Interviewer: The target is 3-hydroxyacyl-ACP dehydratase FabZ from Clostridia: MLYDREAIKQVLPHREPFLLIDTIEAIQDKTIIGTKQVTGDEFWVPGHFPQEPVMPGVLICETIAQIGAFYVLSRPEYKGKIAYFGRMDKVRFKNKVVPGDLLRLEVTIGKMRGPVGFGEGKAYVGDKLCCSLEMTFAIGDADAGAKE

The starting antibody Fv, numbered sequentially along each chain, is: VH: EVQLQQSGPELVQPGASVKISCKTSGYSFYIFNMHWVKQSHGKSLEWIGGIDLARDKISYKQSFKDKATLTVDKSSSTAYMELNSLTSEDSAVYYCATGVLRYWGQGTLVTVSA VL: DILLTQSPAILSVSPGERVSFSCRASQSVGENLHWFQQRINGSPRLLIEYADILQSGIPSRFSGSGSGTDFTLTINSVESEDIADYYCQQSDSDSITFGSGTKLEIK

Here is the predicted structure of the unmutated complex.
Amino acid sequence: MLYDREAIKQVLPHREPFLLIDTIEAIQDKTIIGTKQVTGDEFWVPGHFPQEPVMPGVLICETIAQIGAFYVLSRPEYKGKIAYFGRMDKVRFKNKVVPGDLLRLEVTIGKMRGPVGFGEGKAYVGDKLCCSLEMTFAIGDADAGAKE
Amino acid sequence: EVQLQQSGPELVQPGASVKISCKTSGYSFYIFNMHWVKQSHGKSLEWIGGIDLARDKISYKQSFKDKATLTVDKSSSTAYMELNSLTSEDSAVYYCATGVLRYWGQGTLVTVSA
Amino acid sequence: DILLTQSPAILSVSPGERVSFSCRASQSVGENLHWFQQRINGSPRLLIEYADILQSGIPSRFSGSGSGTDFTLTINSVESEDIADYYCQQSDSDSITFGSGTKLEIK
């Protein structure tokens, strides 16, 4: 483990209940790997779905994105910035994610063109691919007309 | 970099046991499942079993349940496979693999002398 | 166990040709079918996971398709470095199985 949640908060602006990632486990070249322990106490569990808790696909995508954001925002030129989705492409959901699962996120950050970048992401539980996607993102200031 | 380093070749007598090691580095040991695969000379790959390290769950292919024993030492990030009651049919290269079978060890040749 | 049958056992082609490898499962595996390359004296190398997802670092000349019981690995334009054995592998059941393999030869 390279970084825990407290260390992640020093890089990411996300806070509870929307800081979804728990650890950063490896960073090499342009690839970053992190984890999320999915629990029975996640905010979505009561409602998605009451008879069968399953992690919403859009939250799996967000979790992948937070891993990618950590990689990018840990760079000195982007410290204190926010990463926004530009678009997501080729999103596939292969296997469901449920409470008790250890979700592993693997993100490769590709080309950066100024504040705009590209990434590929995958989420796994053990050997099962749960989600794969491509994304574009933009780096910007948090305070453009907003409070705090 | 993710690396799996296996123990060296083994030459053993029929009826003996052998224990093969697979030492990992470049990642946290628990985040990937560990698998073991047999490849007899000139033949295809045969899955032996695997360990879900996050859940401490071990699974075996039915034909290997009485042949192989999979263990781990989390403190040294090392997986082990013990093969018992060796016969000439157990002569093969044995691989460890992890990361959705993306990362493979170099293989360990086991030769059971006739 | 789910039986994976690969055909043909040997493919012999010229450089630059398009080649396709076939894998048939004894029962539906959905999209839980993966492709590996193994060069002589090498360890297996993952090429494609979940039928059609190309792995990072694998040349774009490789592609995969199929679902259910019939799967295809394709090399658009074969290069000399592609000389290897190719295996399919299923992960639909708790008991992983590999196909019998197809050997690719050049010329």

Designer: All structures and binding outcomes here are computed predictions, untested by experiment.

Interviewer: Heavy-chain S28 hydrogen-bonds to target M1 and E25, while heavy-chain N33 contacts G126 and hydrogen-bonds to D127. If I drop S28N/N33L, would I miss a better binder?

Designer: No, drop it; predicted binding declines. Both new side chains still touch the target, but the hydrogen bonds disappear, which probably explains the decline.

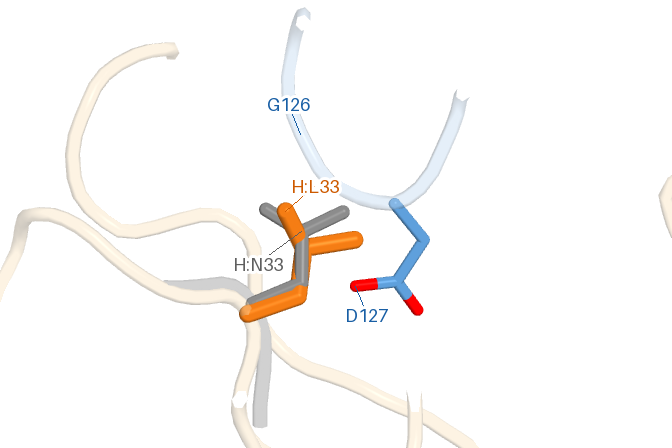
Heavy-chain N33L near target G126 and D127, with the old side chain gray, the new one orange and target residues blue. Here and below, any dashes link polar atoms that lie close in one sampled model; the text counts only contacts that most of the models share.

Interviewer: Heavy-chain A54 rests on target L102, and light-chain E31 forms a salt bridge with K94. Does heavy-chain A54F with light-chain E31D sacrifice binding strength?

Designer: No, predicted strength improves, making this the parent sequence. Both contacts persist, while heavy-chain S28 gains a backbone hydrogen bond to target E25 and heavy-chain Y30 loses its bond there. Phenylalanine may cover the hydrophobic L102 better, though neither replacement is isolated.

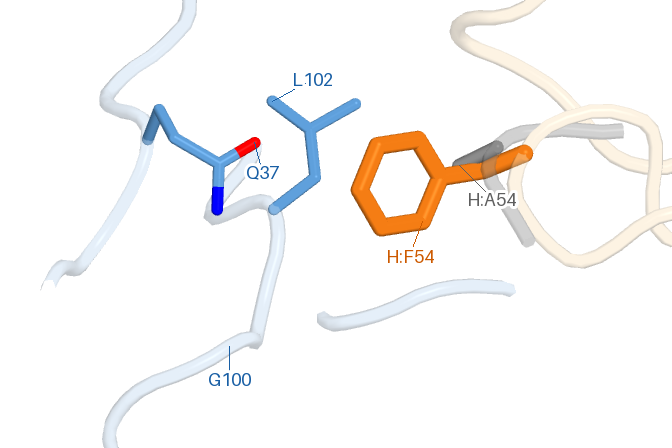
Heavy-chain A54F near target Q37, G100 and L102.

Interviewer: Light-chain D31 pairs with target K94; light-chain Y50 lies against K94 and L129, hydrogen-bonding to the latter's backbone. Is D31E/Y50W predicted to improve on the parent sequence?

Designer: No, it is a step backward. E31 reaches target R92 as well as K94, and W50 adds contact with N95. However, the L129 hydrogen bond goes, suggesting that tyrosine's hydroxyl matters.

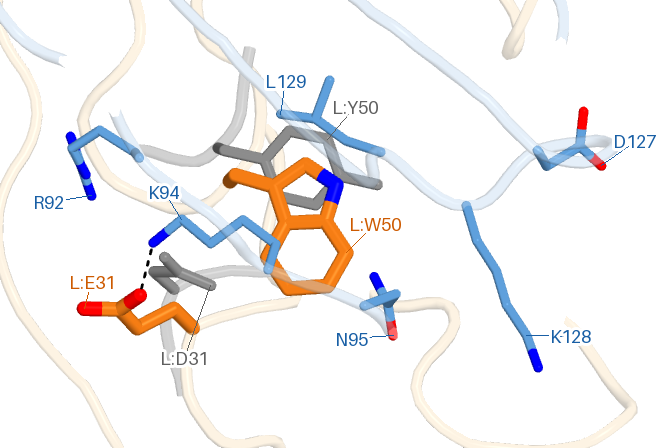
Light-chain D31E/Y50W near target R92, K94, N95 and L129.

Interviewer: In the heavy chain, Y27 grazes target E25, I31 contacts E25, T35 and R104, and R55 pairs with D101. Does binding survive Y27V/I31L/R55K intact?

Designer: No, it weakens in the model. V27 still grazes E25, but L31 loses T35 and K55 loses the salt bridge. Isoleucine's shape and arginine's reach may fit better than these similar substitutes.

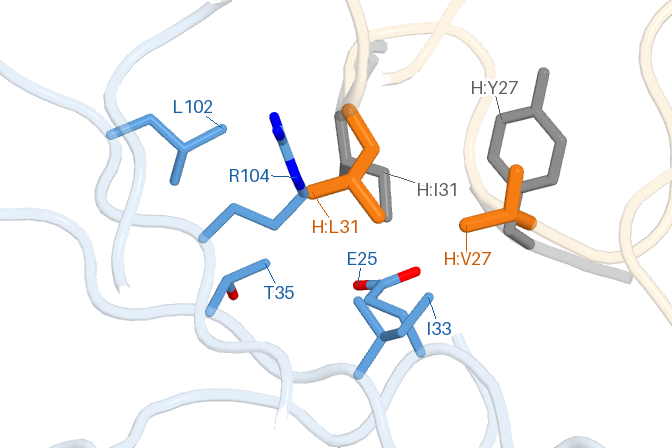
Heavy-chain Y27V/I31L near target E25, T35 and R104.

Interviewer: Heavy-chain V100 sits against target Y124 and D127, and light-chain E49 hydrogen-bonds to Y124. Would skipping heavy-chain V100Y with light-chain E49M mean missing a better binder?

Designer: No, expected binding falls sharply. The antibody cannot be placed reliably, so there are no trustworthy contacts to explain why.

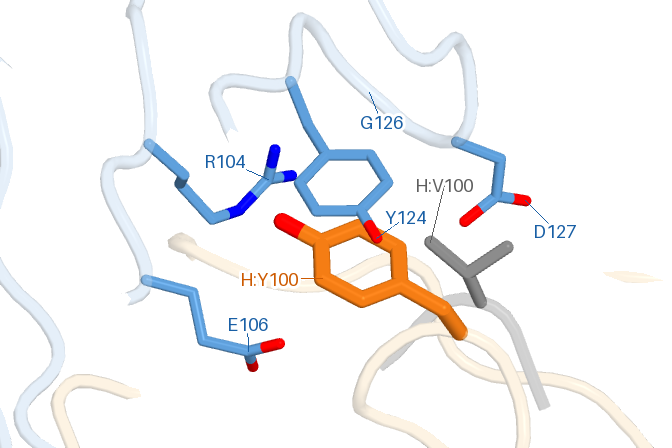
Heavy-chain V100Y with target R104, E106, Y124 and D127.

Interviewer: Light-chain G30 has no consistent contact, and light-chain I53 leans on target R92. Does G30D/I53L cost binding strength?

Designer: No, computed strength improves, and both replacements carry forward. D30 has no consistent partner either, and L53 only brushes target R92, K122, L129 and S132. These contacts don't explain the gain.

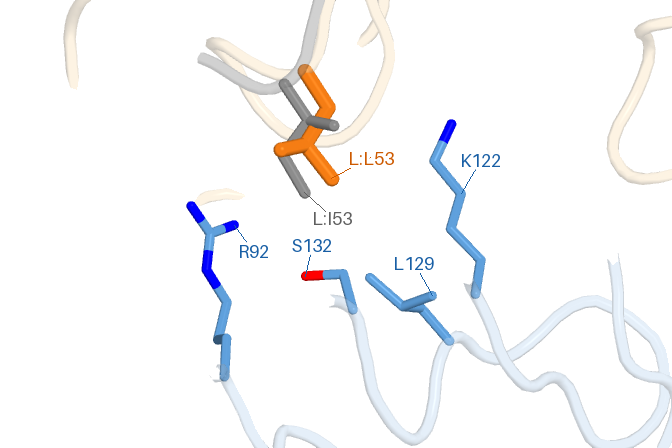
Light-chain I53L near target R92, K122, L129 and S132.

Interviewer: Heavy-chain Y30 rests on target L102, and heavy-chain V100 on Y124 and D127. Is Y30F/V100F an improvement?

Designer: No, it is a predicted setback. F30 keeps L102, but F100 loses Y124, and nearby packing against target R104 and G126 loosens. A rigid ring may fit poorly at position 100.

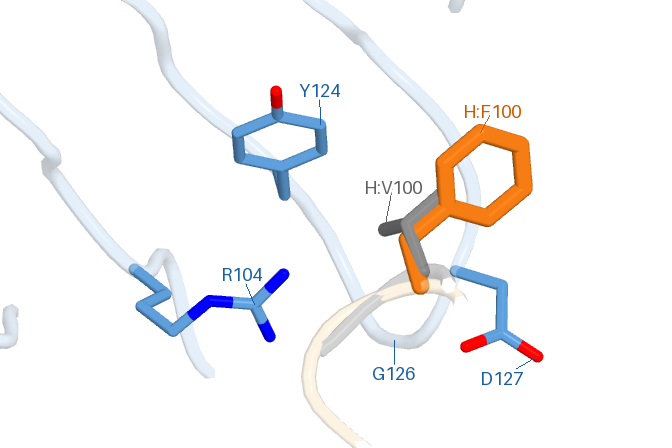
Heavy-chain V100F near target R104, Y124, G126 and D127.

Interviewer: Heavy-chain Y30 contacts target L102. Light-chain E49 bonds with K122 and Y124, and light-chain S56 skims T31 and T108. Does binding withstand heavy-chain Y30S with light-chain E49L/S56N?

Designer: No, modelled binding weakens greatly. N56 settles against T108, but S30 scarcely reaches L102, and L49 loses the salt bridge and hydrogen bond. Heavy-chain R102 also loses its bond to Y124. Disrupting that polar network probably contributes.

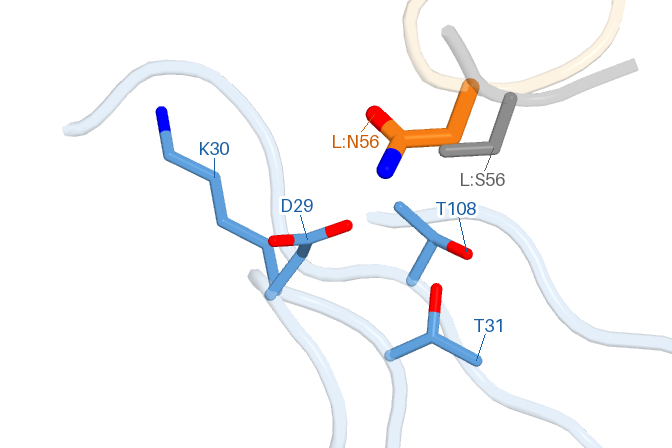
Light-chain S56N near target T31 and T108.

Interviewer: In the heavy chain, H35 hydrogen-bonds to target D127, R102 bonds with E106 and Y124, and Y103 grazes I33. I'm tempted to drop H35N/R102Y/Y103W. Would I lose a better binder?

Designer: No, predicted binding declines steeply. N35 keeps the D127 bond and W103 presses against I33, but Y102 finds no stable partner. Losing the salt bridge to E106 is the likely cost.

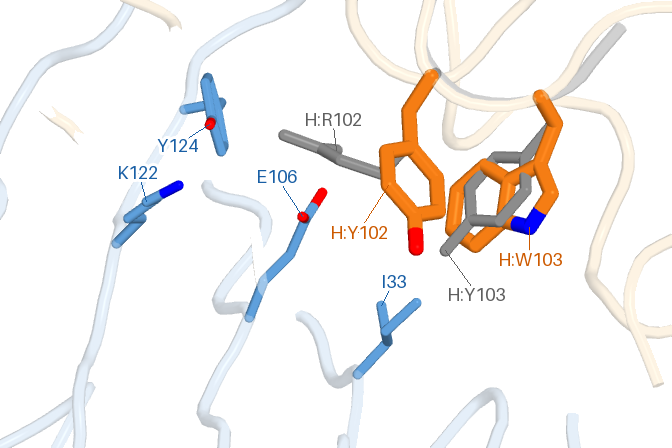
Heavy-chain R102Y/Y103W near target I33, E106 and Y124.

Interviewer: Light-chain E49 engages target K122 and Y124, while light-chain Q55 just reaches K122. Does E49W/Q55W sacrifice strength?

Designer: Yes, a great deal of predicted strength. W49 lies against K122 without a salt bridge, and W55 makes no lasting contact. Hydrogen bonds to target Y124 and K94 also vanish. Bulk seems a poor substitute for glutamate's polar interactions.

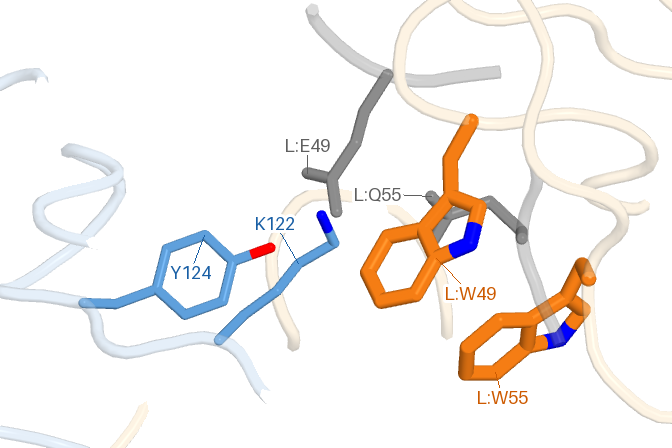
Light-chain E49W/Q55W near target K122 and Y124.

Interviewer: Heavy-chain Y30 touches target L102, light-chain D52 pairs with R92, and light-chain L53 brushes the patch around K122. Does heavy-chain Y30L with light-chain D52V/L53H improve on the parent sequence?

Designer: No, the prediction is a large step backward. H53 contacts K122, but V52 gives up the salt bridge and L30 only skims L102. Either loss could be responsible.

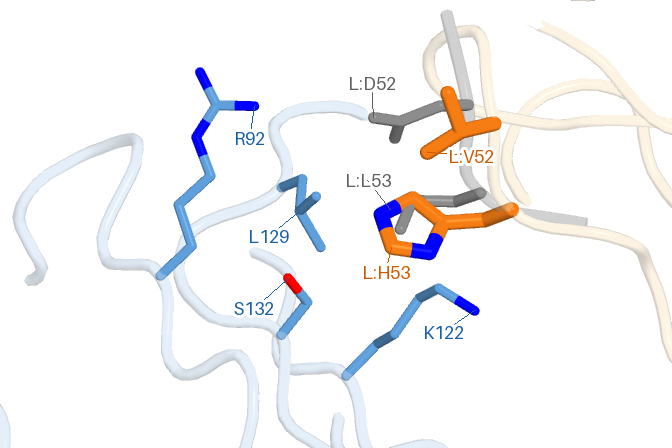
Light-chain D52V/L53H near target R92, K122, L129 and S132.

Interviewer: Light-chain N32 hydrogen-bonds to target K94, and light-chain D52 pairs with R92. Does binding come through N32W/D52W intact?

Designer: No, it is predicted to be much weaker. W32 rests on target N95 and W52 on R92, with both polar interactions gone. This basic patch appears to prefer oxygen-bearing partners at these positions.

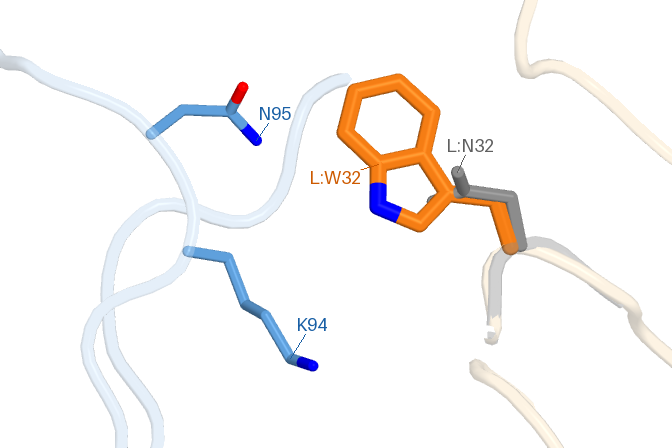
Light-chain N32W near target K94 and N95.

Interviewer: In the heavy chain, G99 has no regular contact, V100 touches target Y124 and D127, and R102 bonds with E106 and Y124 near the like-charged K122. Would dropping G99S/V100R/R102L mean missing a better binder?

Designer: Yes, keep it; predicted binding improves, and this becomes the parent sequence. L102 only grazes E106, but S99 hydrogen-bonds to it. R100 takes over the E106 salt bridge and Y124 hydrogen bond, retains valine's packing, and adds a backbone bond to D127. Relocating the arginine may help by tying these residues together and easing repulsion from K122, although it now sits near target R104. The credit belongs to the combination.

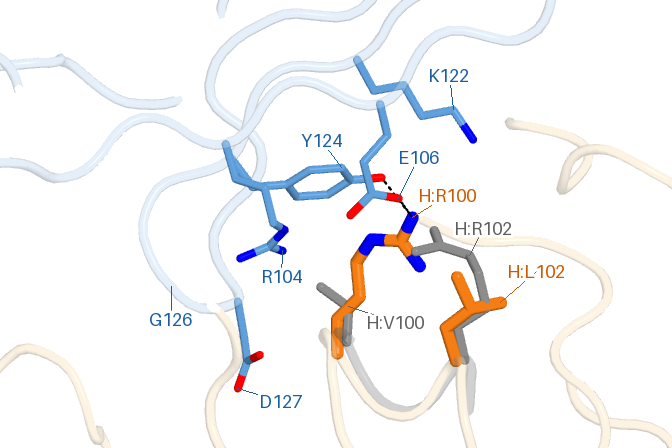
Heavy-chain V100R/R102L near target R104, E106, K122, Y124 and D127.

Interviewer: Heavy-chain N33 hydrogen-bonds to target D127, and light-chain L54 lightly touches K122. Does heavy-chain N33G with light-chain L54P give up strength?

Designer: Yes, computed strength drops sharply. P54 gains a backbone hydrogen bond to K122, but G33 has no side chain to hold D127. That loss plausibly dominates, though both replacements could also alter loop shape.

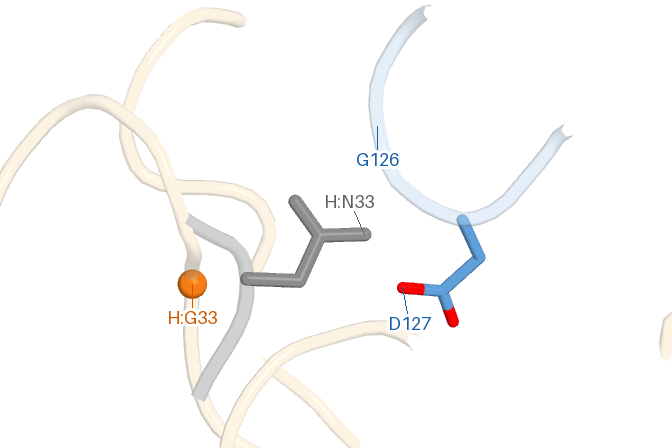
Heavy-chain N33G near target G126 and D127.

Interviewer: Heavy-chain G26 skims target E25 and A26, and heavy-chain Y27 skims M1 and E25. Is G26W/Y27R expected to be an improvement?

Designer: No, that design fares worse. W26 contacts target A26 and I33, and hydrogen bonds appear elsewhere, but R27 disengages and heavy-chain S28 loses its backbone bond to E25. The loop may sit less favorably.

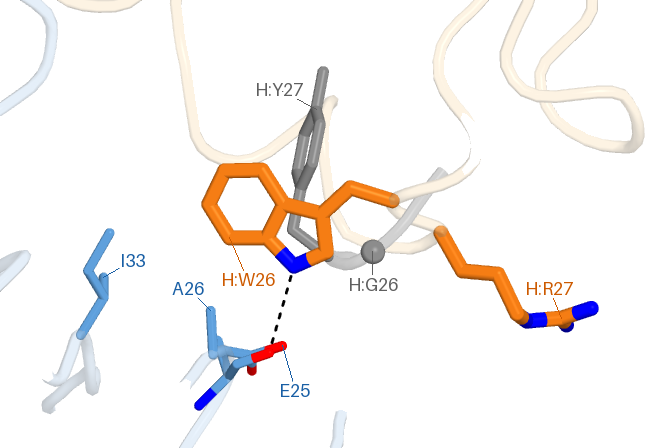
Heavy-chain G26W/Y27R near target E25, A26 and I33.

Interviewer: Heavy-chain F32 lies against target I33 and R104, and light-chain L53 now rests on R92. Does binding survive heavy-chain F32I with light-chain L53D?

Designer: No, predicted binding weakens severely. No dependable arrangement of the complex emerges, so lost packing is only a guess at the cause.

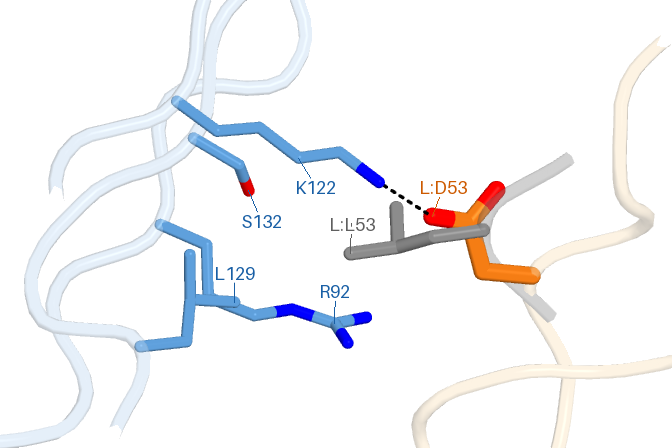
Light-chain L53D with target R92, K122, L129 and S132.

Interviewer: Which design is best overall?

Designer: The one carrying heavy-chain A54F/G99S/V100R/R102L and light-chain G30D/E31D/I53L. It has a confidently modelled interface and is predicted to bind far better than the start: VH: EVQLQQSGPELVQPGASVKISCKTSGYSFYIFNMHWVKQSHGKSLEWIGGIDLFRDKISYKQSFKDKATLTVDKSSSTAYMELNSLTSEDSAVYYCATSRLLYWGQGTLVTVSA VL: DILLTQSPAILSVSPGERVSFSCRASQSVDDNLHWFQQRINGSPRLLIEYADLLQSGIPSRFSGSGSGTDFTLTINSVESEDIADYYCQQSDSDSITFGSGTKLEIK

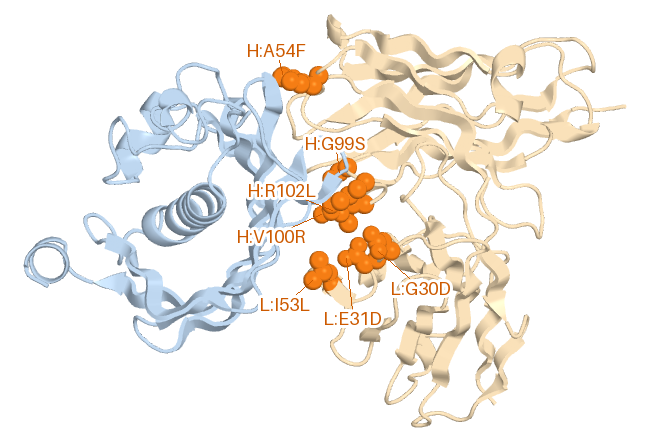
The final complex, with the target pale blue, the binder pale orange and side chains that differ from the start as orange spheres.

Interviewer: What does this target want from a binder?

Designer: The predictions favor a polar network around target E106, Y124 and D127. Heavy-chain serine 99 and arginine 100 engage it, while heavy-chain N33 and H35 hydrogen-bond to D127. Alongside, they favor aromatic or branched hydrophobic side chains at heavy-chain 30, 31, 32 and 54, covering target I33, T35, L102 and R104. Heavy-chain S28 supplies hydrogen bonds to E25, and heavy-chain R55 a positive charge for D101.

In the light chain, they favor acids at 31, 49 and 52, facing target K94, K122 and R92 respectively, with N32 and Y50 as hydrogen-bonding partners and leucine at 53.

Because replacements come in groups, individual preferences remain inferences. The clearest thing to avoid is trading a salt bridge or hydrogen bond for hydrophobic bulk, unless another residue takes over the interaction.